The target is a DUF6968 domain-containing protein from Blastococcus saxobsidens.

Target sequence: MTMVQQLGQVVAERRLEAVAADGTRTPVTVLIGAPVPDPAGGGDWFCPHRVDGLGEDSAGGAFGVDSLQALLLSVHALRLGLDQRAEEASVRLEWLGLPDTGLTVPPPFLGLRPRG

Starting minibinder sequence: SRERRRIRKLIKLAVKEWAKYLDGVTEEDVEKLVEDAVKKFEELQKKSPIPPRRRFNFIVNIVAEVLLKFLKKRGGKAYPLLERFVEAQLRRRQ

Folding the sequences together gives this model.
């Protein structure tokens, strides 16, 4: 069991719908907490997040070398985790009626668009 | 196990997402990248169990390392931010 990650101050929210094959729609809530210094020390930051309503409610997050990296990685983790969990639950996630969570944050720290 | 399949799936999702931002990555390349990343994840897990709260970070770091090696082998354009990210993560482990 991982240690309970407290969400702390909520800084962002997104409301989605999970759409089952039979058309049933259920609300899914995504919450992002403010990045905080990791209590274990070491200079890392941790950006907690939570997903409610997609199967079991869950808490998670991501670490970064500063608060911005932790935030961006936390959103990236949300994107991948939501995709995985939606597949496991046999639902499609929609945002604003569109079949996309809108959590499209390319890993900007990777600079995968080359430039000289 | 179920946990192993979930971790492999997360690695695959990460590789596929990042490949969208690269030219010339084939489905065969994706499969090899996933296999290399899974192997590395399992090697690290054997040496020292990866804390669950850091699991995603390890996946990101491993995928970044495997991807950088692939990009260097094929040649062409440089990816300096990826190189810095990988170097920083390796240094933090030492």
């Amino acid at each position: 069991m991982t240690m309970v990650q407290q969400l702390g101050q909520v800084v962002a929210e997104r409301r989605l719908e999970a759409v089952a094959a039979d058309g049933t729609r259920t609300p899914v809530t995504v919450l992002i907490g403010a990045p905080v210094p990791d209590p274990a020390g070491g200079g890392d930051w941790f950006c907690p997040h939570r997903v409610d309503g997609l199967g079991e409610d869950s808490a998670g997050g991501a670490f970064g070398v500063d608060s911005l990296q932790a935030l961006l990685l936390s959103v990236h983790a949300l994107r991948l985790g939501l995709d995985q969990r939606a597949e496991e639950a046999s639902v499609r996630l929609e945002w604003l009626g569109l079949p996309d969570t809108g959590l499209t944050v390319p890993p900007p720290f990777l600079g995968l668009r080359p430039r000289g | 196990s179920r946990e192993r399949r979930r971790i492999r799936k997360l690695i695959k999702l990460a590789v596929k997402e990042w490949a969208k931002y690269l030219d010339g990555v084939t489905e065969e390349d994706v499969e090899k990248l996933v296999e290399d990343a899974v192997k590395k994840f399992e090697e690290l897990q054997k040496k020292s169990p990866i804390p669950p709260r850091r699991r995603f970070n390890f996946i990101v770091n491993i995928v970044a390392e495997v991807l950088l090696k692939f990009l260097k082998k094929r040649g062409g354009k440089a990816y300096p931010l990826l190189e810095r990210f990988v170097e920083a993560q390796l240094r933090r482990r030492q």

All structures and outcomes here are computed predictions, not measurements, and real binding may differ.

## Mutant 1

Is N57L + A64R + L82Q + R92K favourable for binding? The binder's N57 rests against the target's F63 and hydrogen-bonds to its backbone. L82 contacts target L110, A64 grazes it, and R92 forms a salt bridge with target D44.

Prediction: Strongly unfavourable. The starting design remains the current lead.

No reliable bound arrangement emerges. Leucine's side chain cannot make asparagine's hydrogen bond, which is one plausible cause, but any of these edits could contribute.

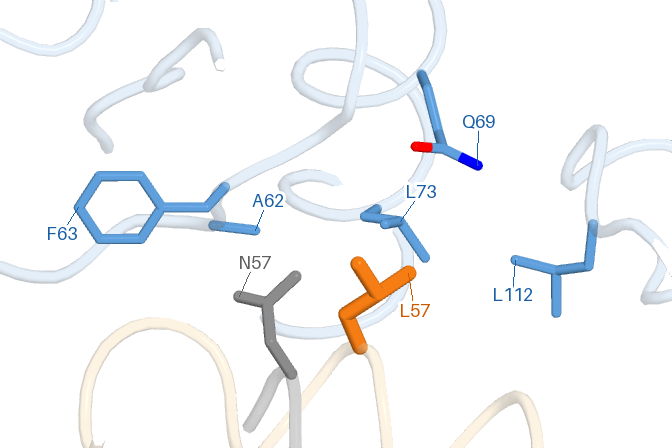
N57L, with the old side chain gray, the new one orange, and target residues including F63 and L73 blue. In every panel, a dashed line is a polar contact in that particular model; the text counts only contacts that most of the models share.

## Mutant 2

Does L67Y + Y79D help or harm binding? L67, in binder helix 3, has no stable target contact, while Y79 lies in a loop against the target's L112 and P114.

Prediction: It helps, and this mutant becomes the current lead.

Y67 also lacks a stable contact, and D79 settles against target G111. The binder's F56 gains target A62, while its L82 loses target L110. These exchanges do not clearly explain the gain.

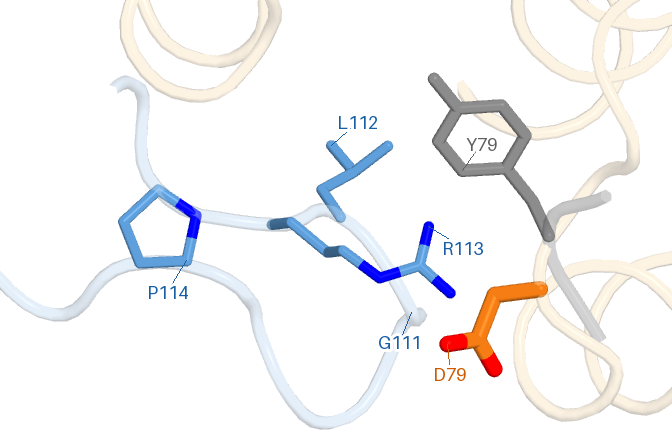
Y79D beside target G111, L112 and P114.

## Mutant 3

Should we expect K9R + A88Q to boost binding? K9, in binder helix 1, forms a salt bridge with the target's E87. A88, in helix 4, has no regular partner.

Prediction: Yes, a boost is likely. Both edits join the current lead.

R9 keeps the bridge and Q88 brushes target V65 and Q69, though binder R53 loses a bridge to target D38. The longer side chains may reach the target more comfortably, but neither edit is tested alone.

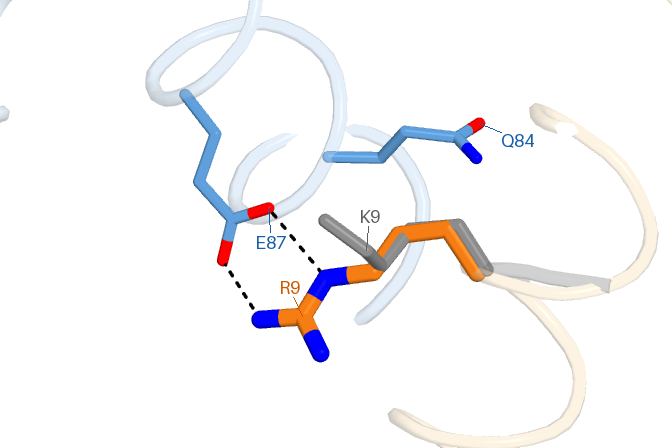
K9R with target Q84 and E87.

## Mutant 4

Is A14Y + G24D + N57W + F85P favourable or unfavourable? The binder's A14 grazes target L80, N57 hydrogen-bonds to target F63, and F85 leans on target L110. G24 has no stable contact.

Prediction: Very unfavourable for binding, so the current lead stays.

The complex cannot be modelled with confidence. Tyrosine and tryptophan may crowd the interface, and proline, which lacks a backbone hydrogen-bond donor, may disrupt helix 4.

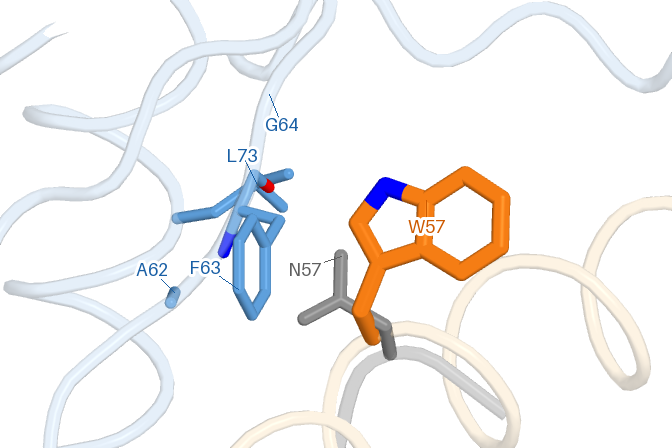
N57W near target A62, F63 and G64.

## Mutant 5

Does K20R + D23E + R53N + L82E help or harm? The binder's K20 sits near the target's similarly charged R79. R53 contacts target F63, L82 contacts target G111, and D23 has no regular partner.

Prediction: Neither, really. The edits are not kept.

R20 still faces a positive charge, N53 retains the F63 contact, and neither glutamate engages the target. The binder shifts, gaining contacts with target H76, P107 and P108 but losing others, including W18's hydrogen bond to target H76. Gains and losses may cancel.

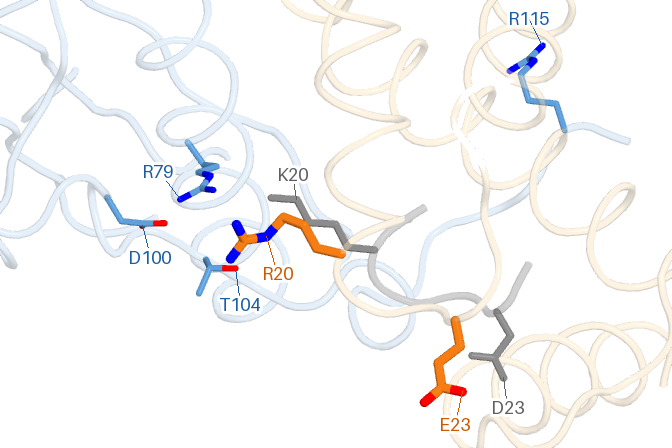
K20R + D23E with target R79, D100, T104 and R115.

## Mutant 6

Is R54M + F56L + L82D + R92Q likely to boost binding? In binder helix 3, R54 bridges to target D38 and D44 and touches F63, while F56 nestles among target A62, L73, H76, A77 and L80. L82 meets target G111, and R92 pairs with target D44.

Prediction: No, expect a steep decline. The current lead stands.

There is no dependable placement to inspect. Removing positive charges opposite an acidic patch while shrinking a well-surrounded aromatic side chain probably undermines this part of the interface.

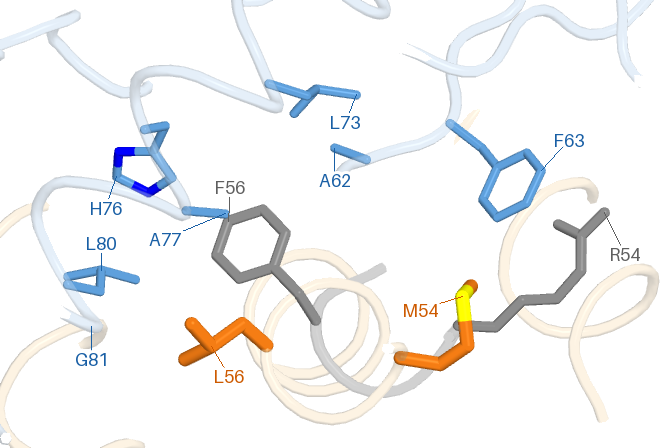
F56L + R54M with target residues including F63, L73, H76 and L80.

## Mutant 7

Are the charge reversals R9E + E17K favourable for binding? The binder's R9 pairs with target E87, and E17 lightly touches target H76, R79 and L80.

Prediction: Unfavourable, and neither is carried forward.

E9 loses the bridge and only skims target Q84. K17 gains a bridge to target D83 and lies against L80, but also meets the target's positive R79. The lost pairing and new repulsion may outweigh the gains.

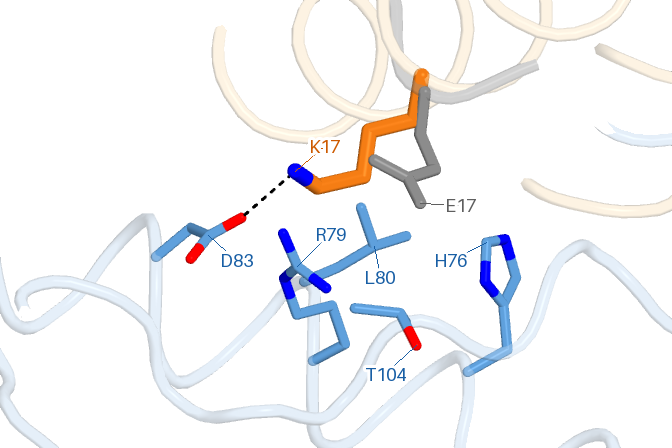
E17K among target R79, L80 and D83.

## Mutant 8

Will A14I + K20I help or harm binding? In binder helix 1, A14 just reaches the target's L80, and K20 is close to the target's positive R79.

Prediction: It harms binding badly. The current lead is unchanged.

I14 presses against target L80, I20 has no stable contact, and binder F56 loses target A62. The contacts alone hardly explain so large a drop. Perhaps branched isoleucine needs more room than position 14 offers, which would also fit the result with A14Y.

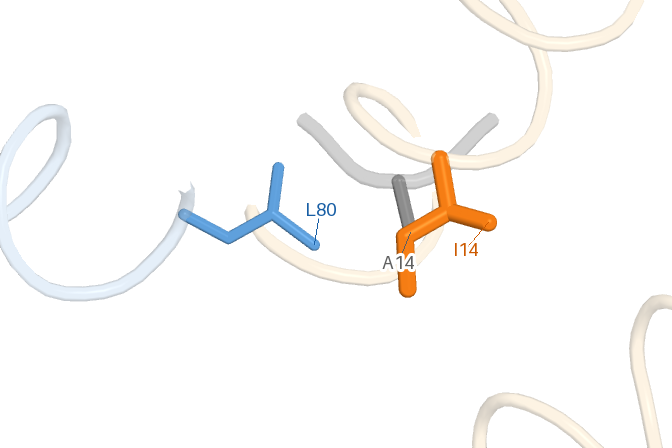
A14I beside target L80.

## Mutant 9

Should G24W + D79S boost binding? Both positions lie in binder loops, where G24 has no regular partner and D79 touches target G111.

Prediction: No, expect no change. Neither edit is kept.

W24 lies against target L112 and P114, and S79 adds a backbone-to-backbone hydrogen bond with target G111. However, binder W18 loses its hydrogen bond to target H76, and E17 approaches the target's negative D83, possibly offsetting the additions.

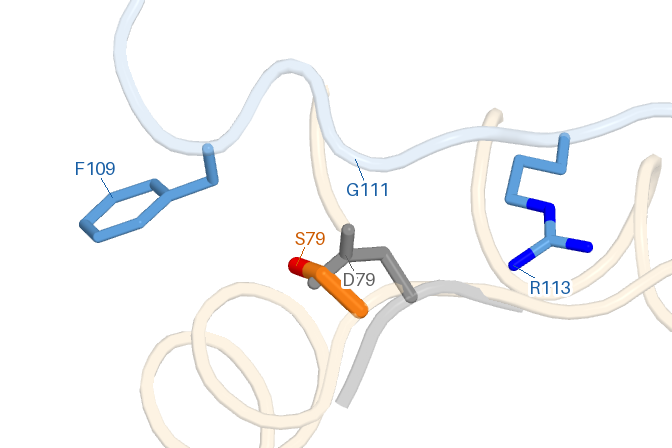
D79S with target F109, G111 and R113.

## Mutant 10

Is L81F + F85Y favourable or unfavourable? In binder helix 4, L81 skims target P108, L110 and G111, while F85 rests on target L110.

Prediction: Neither; it looks neutral, and the current lead stays.

Both new rings contact target F109, and binder R53 regains its bridge to target D38. This greasy target loop seems to accept different aromatic arrangements without rewarding the extra bulk.

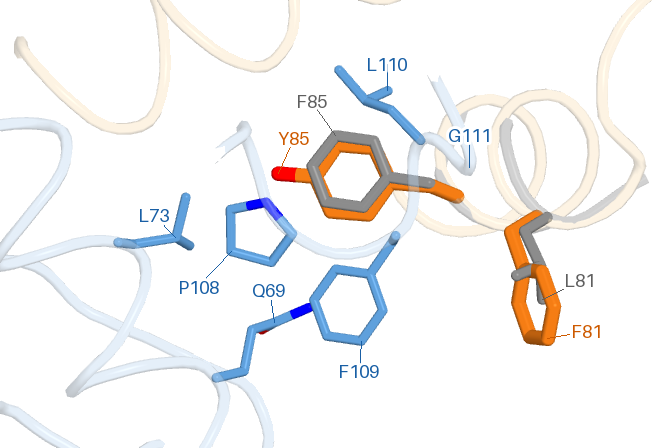
L81F + F85Y near target P108, F109 and L110.

## Mutant 11

Does L22Y + R54W help or harm? The binder's L22 contacts target L112. R54 lies against target F63 and forms salt bridges with target D38 and D44.

Prediction: It harms binding, so the edits are dropped.

Y22 and W54 preserve the nonpolar contacts, but the bridges vanish, as does binder D79's contact with target G111. Lost charge is the likeliest cause, since tryptophan can cover a neighbouring ring but cannot balance acidic side chains.

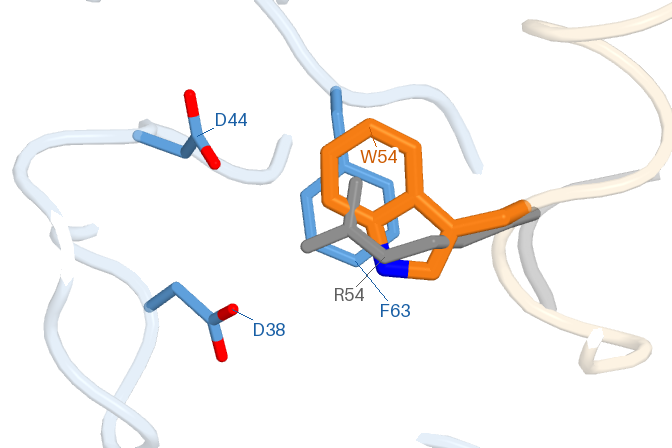
R54W with target D38, D44 and F63.

## Mutant 12

Can we expect a boost from R6E + W18A + Y67I + P80L? The binder's R6 hydrogen-bonds to target Q84 and bridges to E88. W18 hydrogen-bonds to the target's H76 and contacts its L110 and L112. Binder Y67 and P80 have no stable contacts.

Prediction: No, expect binding to decline. The current lead holds.

E6 keeps a backbone hydrogen bond to target Q84 but puts negative charge beside E88. A18 touches target F109 in place of tryptophan's partners. Repulsion and the missing ring plausibly outweigh new hydrogen bonds to the target backbone at F109 and G111.

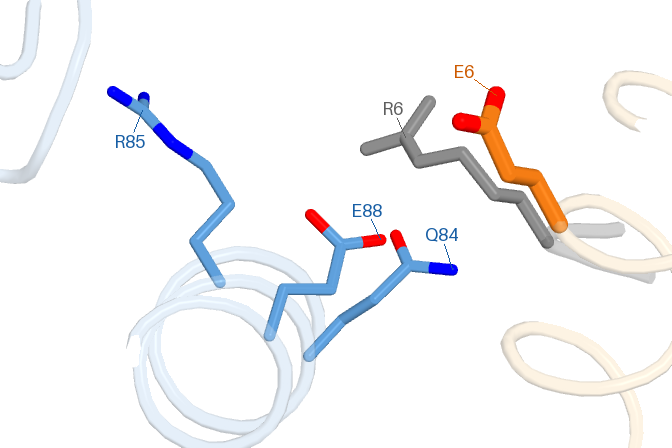
R6E near target Q84, R85 and E88.

## Mutant 13

Is I7V + D79Y favourable for binding? The binder's I7 has no regular partner, and D79, which reverts here to its starting identity, touches target G111.

Prediction: It looks neutral and is not adopted.

V7 makes no stable contact, and Y79 only brushes target L110. Tolerance of this reversal suggests that aspartate at 79 is not essential to mutant 2's gain.

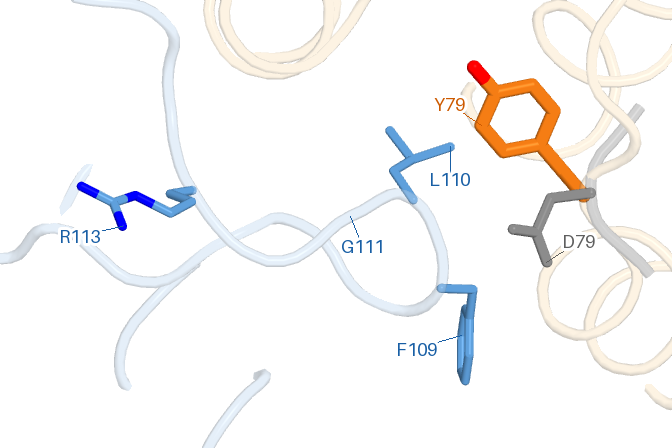
D79Y beside target F109, L110 and G111.

## Mutant 14

Will D23H + D79Q help or harm? Of these binder loop residues, D23 lacks a stable contact and D79 meets target G111.

Prediction: Neither, really. The current lead carries on.

H23 reaches target R115, and Q79 grazes target L110 and L112. Binder R53 bridges to target D38, and L82 forms a backbone hydrogen bond with target F109. Added contacts evidently need not improve predicted binding.

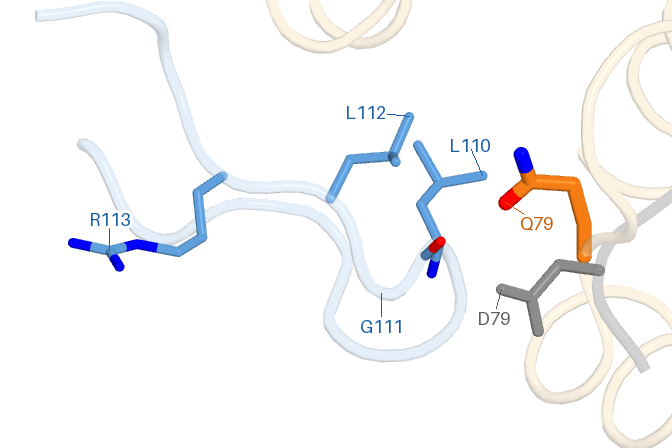
D79Q with target L110, G111 and L112.

## Mutant 15

Should we expect G24D + N61G + Y67I + K77P to boost binding? G24 and K77 sit in binder loops, N61 and Y67 in helix 3, and none consistently touches the target.

Prediction: Yes, a boost is likely. This becomes the current lead.

The new residues make no stable contacts either. Elsewhere, binder R53 bridges to target D38, F85 meets target L73, and Q88 hydrogen-bonds to target Q69, while D79 and R92 lose their contacts with target G111 and D44, respectively. The benefit is probably indirect, perhaps through altered backbone preferences, and cannot be assigned to one edit.

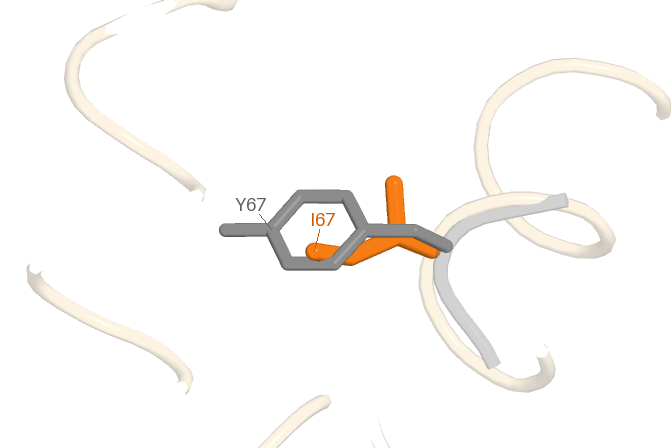
Y67I, with no target residue near enough to draw.

## Mutant 16

Is L13M + R54K favourable or unfavourable? The binder's L13 lies against target D83 and Q84. R54 bridges to target D38 and D44 and touches F63.

Prediction: Unfavourable for binding. The edits are not kept.

M13 adds target L80, which binder F56 loses. K54 retains the F63 contact but not the bridges, although binder R92 now reaches target D44 and F63. Lysine may lack the reach and hydrogen-bonding geometry of arginine, or methionine may displace F56.

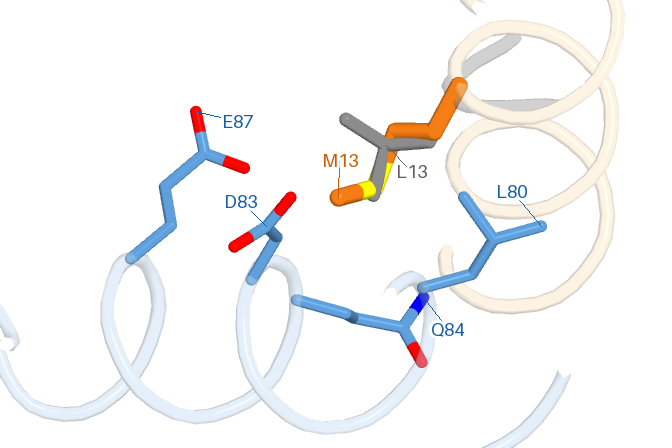
L13M among target L80, D83, Q84 and E87.

## What this target wants from a binder

The best design is mutant 15, predicted to bind far better than the start. Relative to that start, it carries K9R + G24D + N61G + L67I + K77P + Y79D + A88Q.

Final sequence: SRERRRIRRLIKLAVKEWAKYLDDVTEEDVEKLVEDAVKKFEELQKKSPIPPRRRFNFIVGIVAEVILKFLKKRGGPADPLLERFVEQQLRRRQ

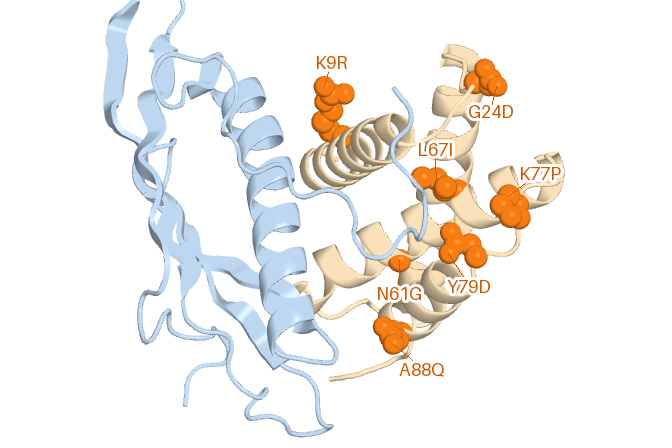
The final complex, with the target pale blue, the binder pale orange, and side chains that differ from the start as orange spheres.

In binder helix 1, the predictions favour positive residues at 6 and 9, facing target E88 and E87, and glutamate at 17, facing target R79. Leucines at 10 and 13 cover the target helix around L80 and Q84. W18 offers both a hydrogen bond to target H76 and a broad nonpolar face, joining Y21 and L22 against the target's loop from P106 to L112.

In helix 3, they favour arginine at 54 for target D38 and D44, supported by R53. Phenylalanine at 56 fits among target L73, H76, A77 and L80, and asparagine at 57 bonds to the backbone of target F63. Helix 4 adds an aromatic ring at 85 for target L73 and F109, and a polar glutamine at 88 for target Q69.

Because every mutant combines edits, these preferences are inferences. Binder position 79 appears tolerant, and edits away from the interface can matter. The predictions favour designs that avoid bulk at 14, negative charge at 6 or 9, smaller side chains at 18 or 56, proline at 85, and replacement of N57 or R54, even when lysine preserves the latter's charge.